How does a protein grip a surface that is partly oily helix and partly polar backbone? That was the problem posed by this site on a BolA family transcriptional regulator. Its helices presented aromatic and aliphatic side chains, with arginines nearby, while an adjoining strand offered backbone hydrogen bonds.

The target had this sequence: MPVSSADIEAALREALAPQTLEVRDDSHLHAGHAGAREGRHFHVLVVSDRFNQLSRLKRHRLVYDALYLLIPRGIHALAIDARAPGD

The binder was a nanobody, which began as: EVQLLESGGGEVQPGGSLRLSCAASGFTVSDYLMSWYRQAPGKQREWVSVIGPDGATDYAESVKGRFTISRDNAKNTLYLQMSSLRAEDTAVYYCVRHTHKPTGNFIRISDYWGQGTLVTVKP

Predicted starting complex, target first:
């Protein structure tokens, strides 16, 4: 089954218990780009206590780790806005 | 240069077993998210199994309990042990490396594919 925004949303809710979560399929914004033909592009906004005192790079790693078993199902790119509460 | 060379395909009777191998060069298998995919004649390519750097694994429901993904880090080789094979498992099987590259606010995935090895399960 190809990956959906709902699949990503469920994985992020389980792993990061976010206060705010928005997942958007941005694949059509990349139409004509070679990457768009190879898979789907997603934008995620995630606000979670798990990000407290972490650098942006470490926050991105937590998002990647939450989703990595979904990647084979067609994730090509993730645009990540990862925030702690109060950022 | 990244290379993935699959082997171990062949003909087998229903209920039989095969082990597929994917010899990797140009990178260390245990550093990457690695998958098997398959494509039956006239069908879309489907994901079969994945193993991550931490050793976590997952399987498509159609193969769960029958197939086992593993790796041998000393040989830099990925395996798919297939048992209880059925006619519907007939396909070309591909070894794939999933690579992620962080760039600014993005993580981009680039896949490297092997040439495939044919598994035929006779009716």
């Amino acid at each position: 089954m190809p990956v959906s925004s709902a699949d990503i949303e469920a994985a992020l809710r389980e792993a990061l218990a976010p206060q705010t979560l928005e997942v958007r399929d941005d694949s059509h914004l990349h139409a004509g780009h070679a990457g768009a033909r190879e898979g789907r592009h997603f934008h995620v906004l995630v606000v979670s206590d798990r990000f407290n005192q972490l650098s942006r790079l470490k926050r991105h790693r937590l998002v990647y780790d939450a989703l990595y078993l979904l990647i084979p199902r067609g994730i090509h790119a993730l645009a990540i806005d990862a925030r702690a509460p109060g950022d | 240069e990244v290379q993935l060379l699959e082997s171990g395909g062949g003909e087998v009777q229903p209920g039989g077993s095969l082990r597929l191998s994917c010899a990797a060069s140009g990178f260390t298998v245990s550093d990457y998210l690695m998958s098997w995919y398959r494509q039956a004649p006239g069908k879309q390519r489907e994901w079969v199994s994945v193993i991550g750097p931490d050793g976590a694994t997952d399987y498509a429901e159609s193969v769960k309990g029958r197939f086992t993904i593993s790796r041998d880090n000393a040989k830099n080789t990925l395996y798919l042990q297939m048992s209880s094979l059925r006619a519907e498992d007939t396909a070309v099987y591909y070894c794939v490396r999933h690579t992620h590259k962080p760039t600014g606010n993005f993580i981009r995935i680039s896949d490297y594919w092997g040439q495939g090895t044919l598994v035929t399960v006779k009716p």

Every structure and change in binding here came from computational assessment of predicted interfaces, and none was measured. Residues are numbered sequentially along each chain, without an antibody scheme.

At the outset, the binder's Leu33, Tyr37, Trp47, Val50 and His98 surrounded the target's helical Pro72. In CDR3, Asn105, Ile107 and Ile109 paired backbone to backbone with target Ile80, Leu78 and His76. Each step tested one substitution against the reference, the best design up to that point.

## Step 1: I109L

Under I109L, predicted affinity fell sharply. In CDR3, Ile109 had rested against target Ile71 and His76 while making its backbone bond. With leucine, the complex could not be modelled reliably. Leucine is just as large and oily but branches one carbon farther out, so shape may have mattered.

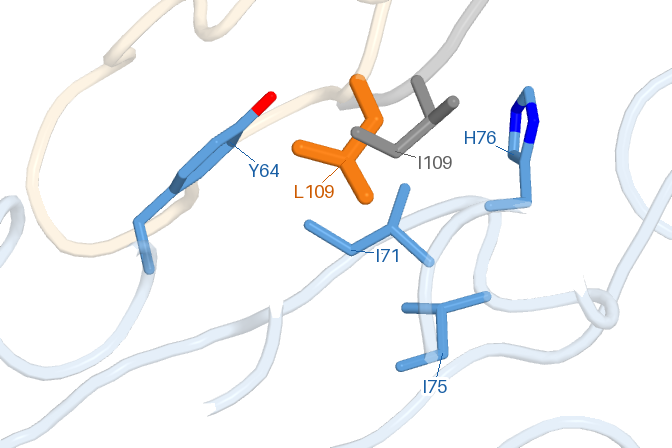
I109L, with the old side chain in gray, the new in orange, and target Tyr64, Ile71, Ile75 and His76 in blue. Each close-up shows one of several predicted models, with close polar atoms joined by dashes; the description keeps to bonds found in a majority of the models.

## Step 2: S35E

Engineered into the reference, S35E greatly loosened predicted binding. Ser35, in CDR1, had only grazed target Pro72, and the variant had no dependable placement. A long, charged glutamate was probably hard to accommodate beside that nonpolar ring.

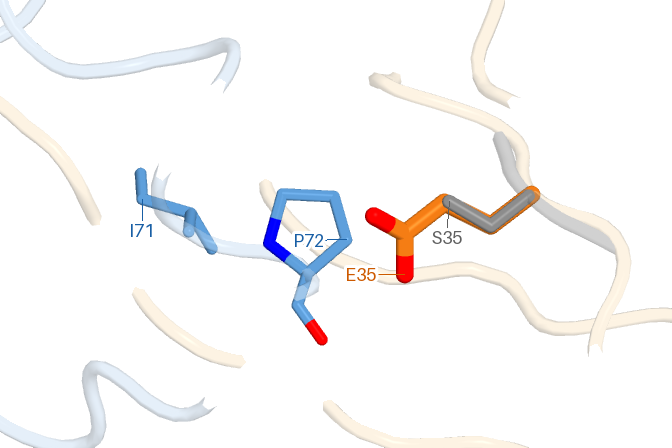
S35E, laid onto the earlier design's pose, with target Ile71 and Pro72.

## Step 3: R108N

The R108N variant's computed binding paralleled the reference. Arg108 in CDR3 had leaned on target His76, whereas asparagine only brushed His76 and Ala77. Apparently neither arginine's reach nor its charge contributed much, but without a gain it stayed.

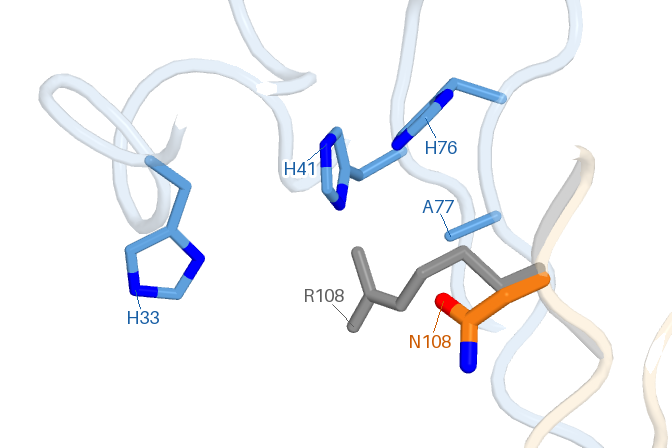
R108N with target His33, His41, His76 and Ala77.

## Step 4: S35G

With S35G, expected affinity went down. Glycine removed the small CDR1 side chain near target Pro72, and the binder's position became uncertain. Since glutamate had also lost ground, serine may have supported the local structure without crowding it.

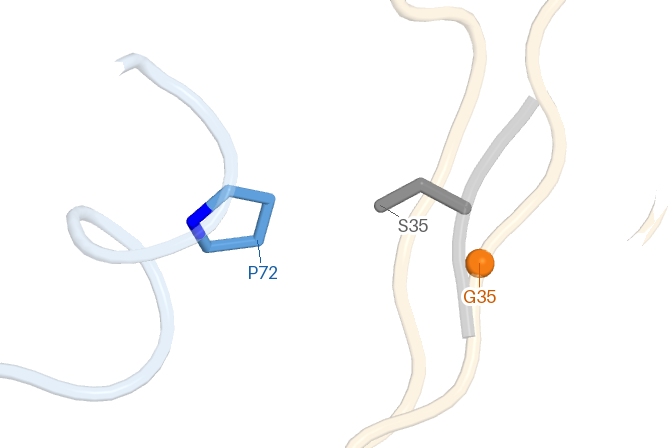
S35G beside target Pro72.

## Step 5: N105M

Introducing N105M preserved modelled binding. This CDR3 position gave up a hydrogen bond to target Arg56, gained contact with Asp81 and kept its backbone bond to Ile80. That backbone pairing perhaps counted for more than the side chain. The reference was unchanged.

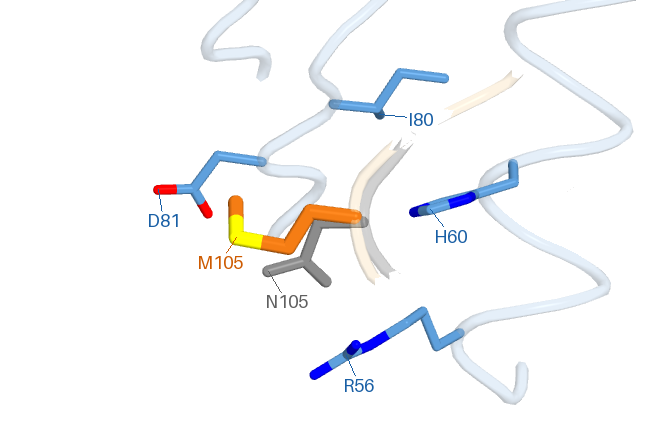
N105M with target Arg56, His60, Ile80 and Asp81.

## Step 6: I109T

The I109T variant underperformed the reference in predicted binding, and no trustworthy arrangement emerged. Threonine branches at the same carbon as isoleucine but is shorter and carries a hydroxyl, which plausibly made it a poorer partner for the target's oily Ile71.

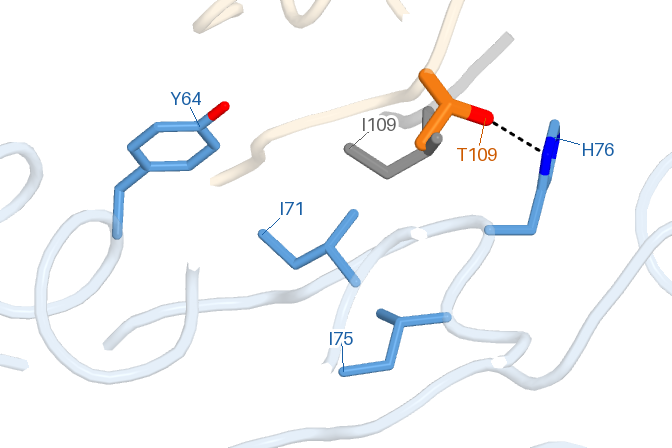
I109T with target Tyr64, Ile71, Ile75 and His76.

## Step 7: V50G

Under V50G, computed affinity dropped steeply. Val50 in CDR2 had nestled against target Leu69 and Pro72, and without it the binder could not be placed with confidence. Glycine likely left a hollow in the hydrophobic contact and may also have made the backbone more flexible.

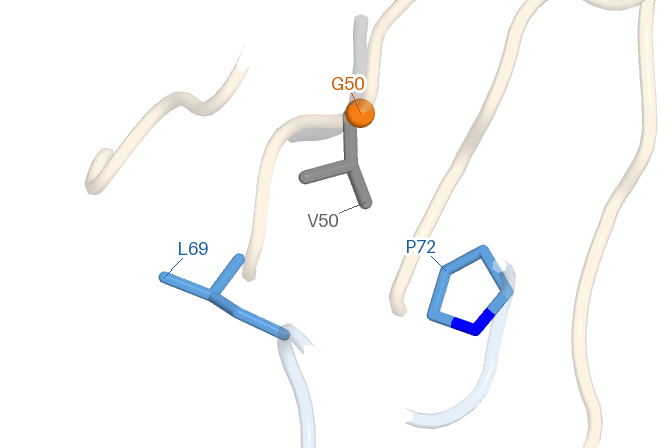
V50G with target Leu69 and Pro72.

## Step 8: F106Y

Built into the reference, F106Y left predicted binding about the same and was not kept. Both rings lay against Ala79 on the target's strand, so the added hydroxyl seemed to offer this CDR3 position little.

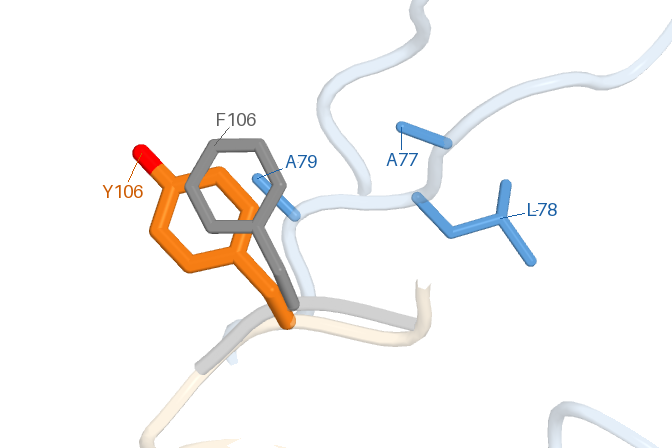
F106Y with target Ala77, Leu78 and Ala79.

## Step 9: I109Y

The I109Y variant's modelled binding fell short of the reference. Its geometry was too uncertain to show what replaced isoleucine's contacts with target Ile71 and His76. A broad, flat ring presumably fitted poorly where a compact aliphatic group had sat.

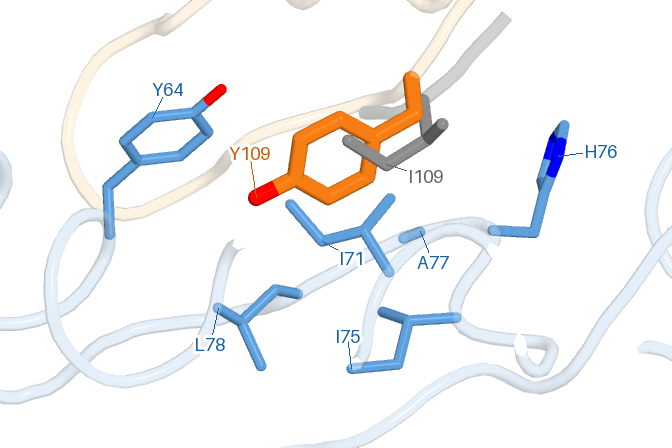
I109Y with target Tyr64, Ile71 and Ile75 through Leu78.

## Step 10: P102R

Under P102R, predicted affinity rose sharply. Pro102 in CDR3 had made no lasting contact, but arginine reached the target's helical Leu57 and His60 and hydrogen-bonded to the latter. Its hydrocarbon stem can pack while its tip donates hydrogen bonds, and these gains apparently outweighed approaching the like charge of target Arg56. This variant became the reference.

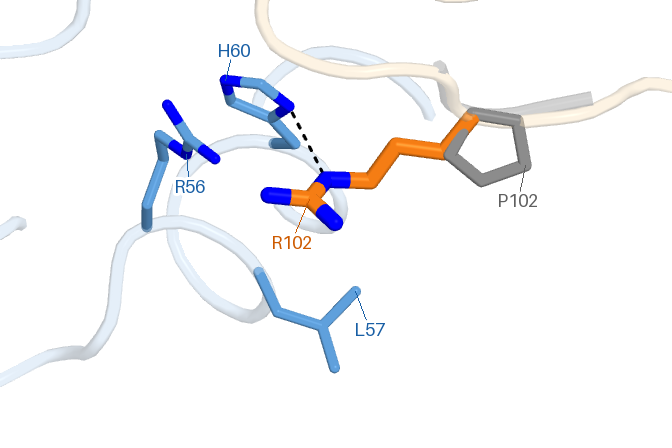
P102R with target Arg56, Leu57 and His60.

## Step 11: I109V

Engineered into that reference, I109V loosened computed binding. Valine kept the contacts with target Ile71 and His76, including the backbone bond, but binder Leu33 lost touch with Ile71. Taken with leucine, threonine and tyrosine, this suggested that the site suited isoleucine's particular combination of length, branching and oiliness.

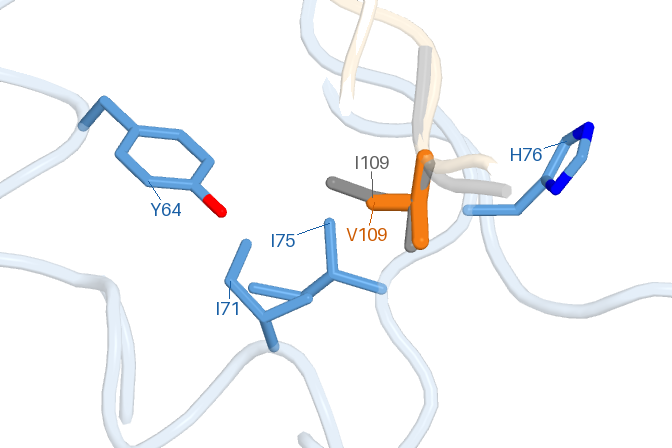
I109V with target Tyr64, Ile71, Ile75 and His76.

## Step 12: F106V

The F106V variant outperformed the reference in predicted binding. Valine met target Ala79 just as phenylalanine had, so the contacts did not explain the gain. Possibly its preference for extended backbones suited the strand pairing better than either aromatic residue. F106V was carried forward with P102R.

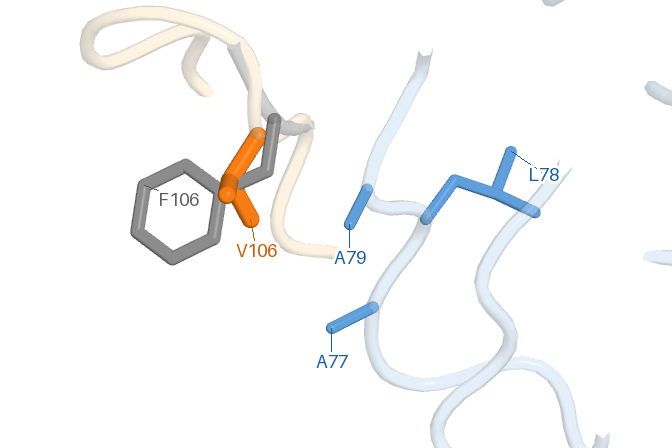
F106V with target Ala77, Leu78 and Ala79.

## Step 13: N105F

With N105F, expected affinity held steady. In this reference Asn105 touched target His60 and hydrogen-bonded to Arg56. Phenylalanine lay against Ala79 instead, keeping the backbone bond to Ile80. Binder His98 regained contact with target Ile71, and binder Ile109 gained a backbone hydrogen bond to His76, but the exchanges seemed to cancel. Asparagine stayed.

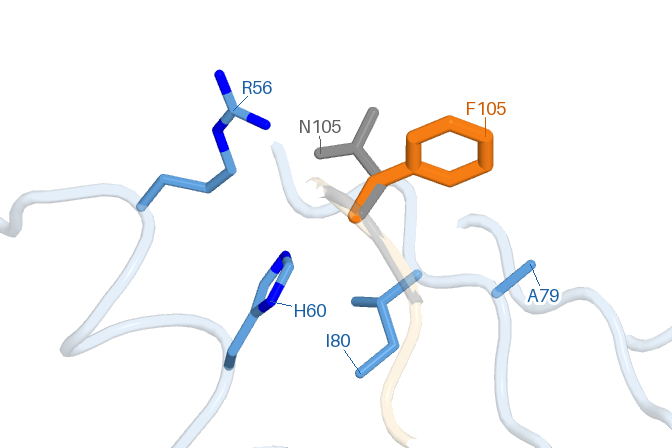
N105F with target Arg56, His60, Ala79 and Ile80.

## Step 14: L33I

Introducing L33I severely weakened modelled binding. Leu33 in CDR1 had spanned target Tyr68, Ile71 and Pro72, and isoleucine traded Pro72 for Tyr64. The binder's Asp54 also lost its hydrogen bond to target Tyr68. New contacts from binder Ala56, Asp58 and His98 did not compensate, suggesting that moving the branch disturbed the fit across the helical patch.

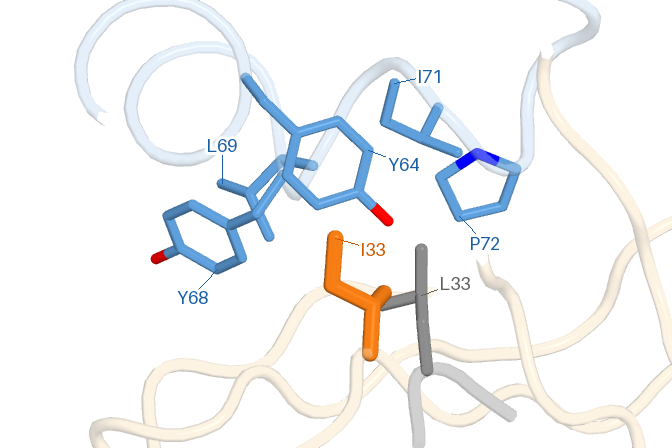
L33I with target Tyr64, Tyr68, Leu69, Ile71 and Pro72.

## Step 15: G52D

The G52D variant's predicted binding trailed far behind the reference. Gly52 in CDR2 had scarcely met target Tyr68. Aspartate pressed against that ring, while binder Asp54 lost its bond to it and binder Val50 parted from target Leu69. Added bulk, or a second negative charge near Asp54, may have displaced the loop.

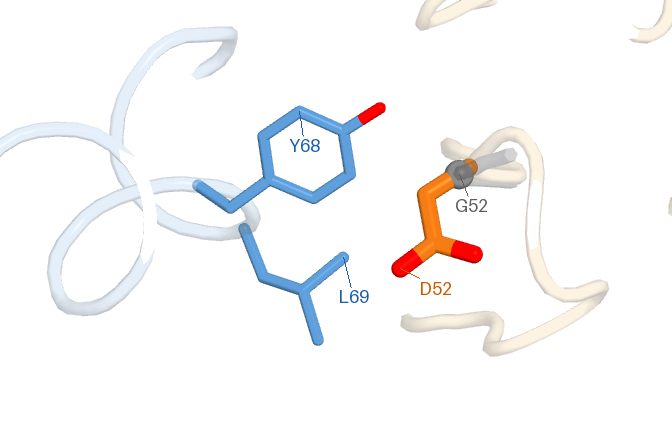
G52D with target Tyr68 and Leu69.

## Step 16: A56F

Under A56F, computed affinity plunged. Ala56 in CDR2 had lightly touched target Tyr68 and Leu69. Phenylalanine engaged both more fully, but binder Val50 again lost Leu69. Although chemically suited to these neighbours, the ring may have wedged the surfaces apart.

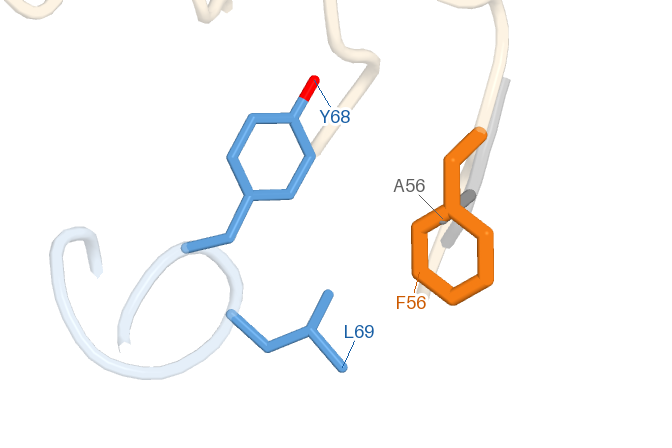
A56F with target Tyr68 and Leu69.

## Step 17: H98F

Built into the reference, H98F tightened predicted binding. His98 in CDR3 had been resting on target Pro72 alone. Phenylalanine covered Ile71 as well, and binder Ser35 settled against Pro72. A nonpolar ring probably matched this patch better than polar histidine, and the substitution was kept.

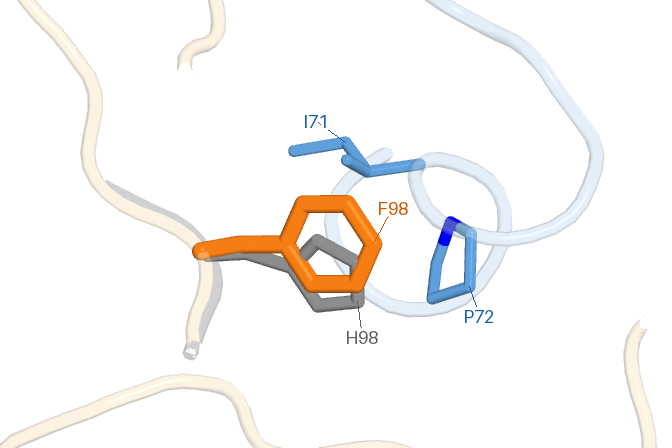
H98F with target Ile71 and Pro72.

## Step 18: N105H

The N105H variant's modelled binding matched the reference, which was retained. Histidine lost asparagine's contact with target His60 but held the backbone bond to Ile80. Methionine and phenylalanine had held it too, implying that this position worked mainly through its backbone.

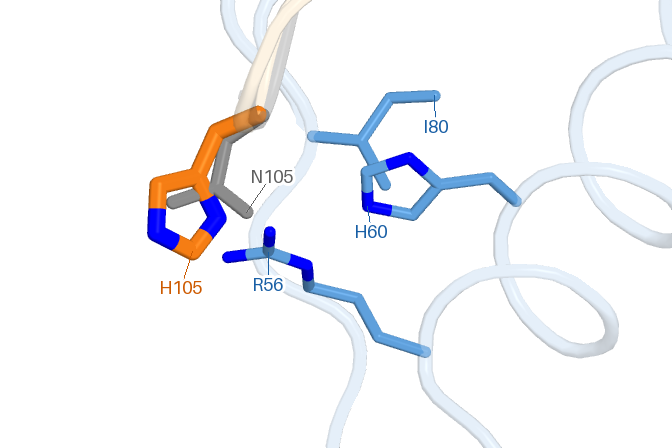
N105H with target Arg56, His60 and Ile80.

## What the predictions favored

The best design was P102R/F106V/H98F, with a confidently modelled interface and predicted binding far better than the start.

Its sequence was: EVQLLESGGGEVQPGGSLRLSCAASGFTVSDYLMSWYRQAPGKQREWVSVIGPDGATDYAESVKGRFTISRDNAKNTLYLQMSSLRAEDTAVYYCVRFTHKRTGNVIRISDYWGQGTLVTVKP

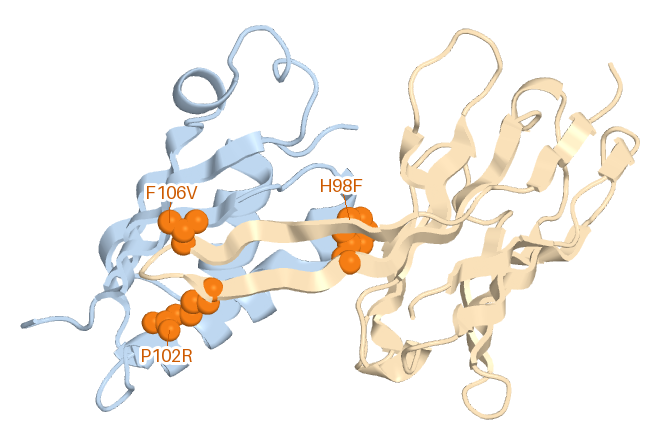
The final complex, with the target pale blue, the binder pale orange and side chains differing from the start as orange spheres.

The predictions favored a close, mostly nonpolar enclosure for target Ile71 and Pro72. On the binder, that meant leucine at 33, valine at 50, phenylalanine at 98 and isoleucine at 109, with a small serine at 35. Framework Tyr37 and Trp47 completed it, though neither was varied.

Along the target's strand, they favored backbone pairing through binder positions 105, 107 and 109, with valine preferred to an aromatic ring at 106. Positions 105 and 108 tolerated the alternatives tried. Arginine at binder position 102 extended the interface to target Leu57 and His60.

They argued against enlarging binder Gly52 or Ala56 near target Tyr68, putting glutamate at 35, or trimming 35 or 50 to glycine. Even exchanging leucine and isoleucine at 33 or 109 carried a large predicted cost, so this target appeared to want hydrophobic side chains of a very particular shape.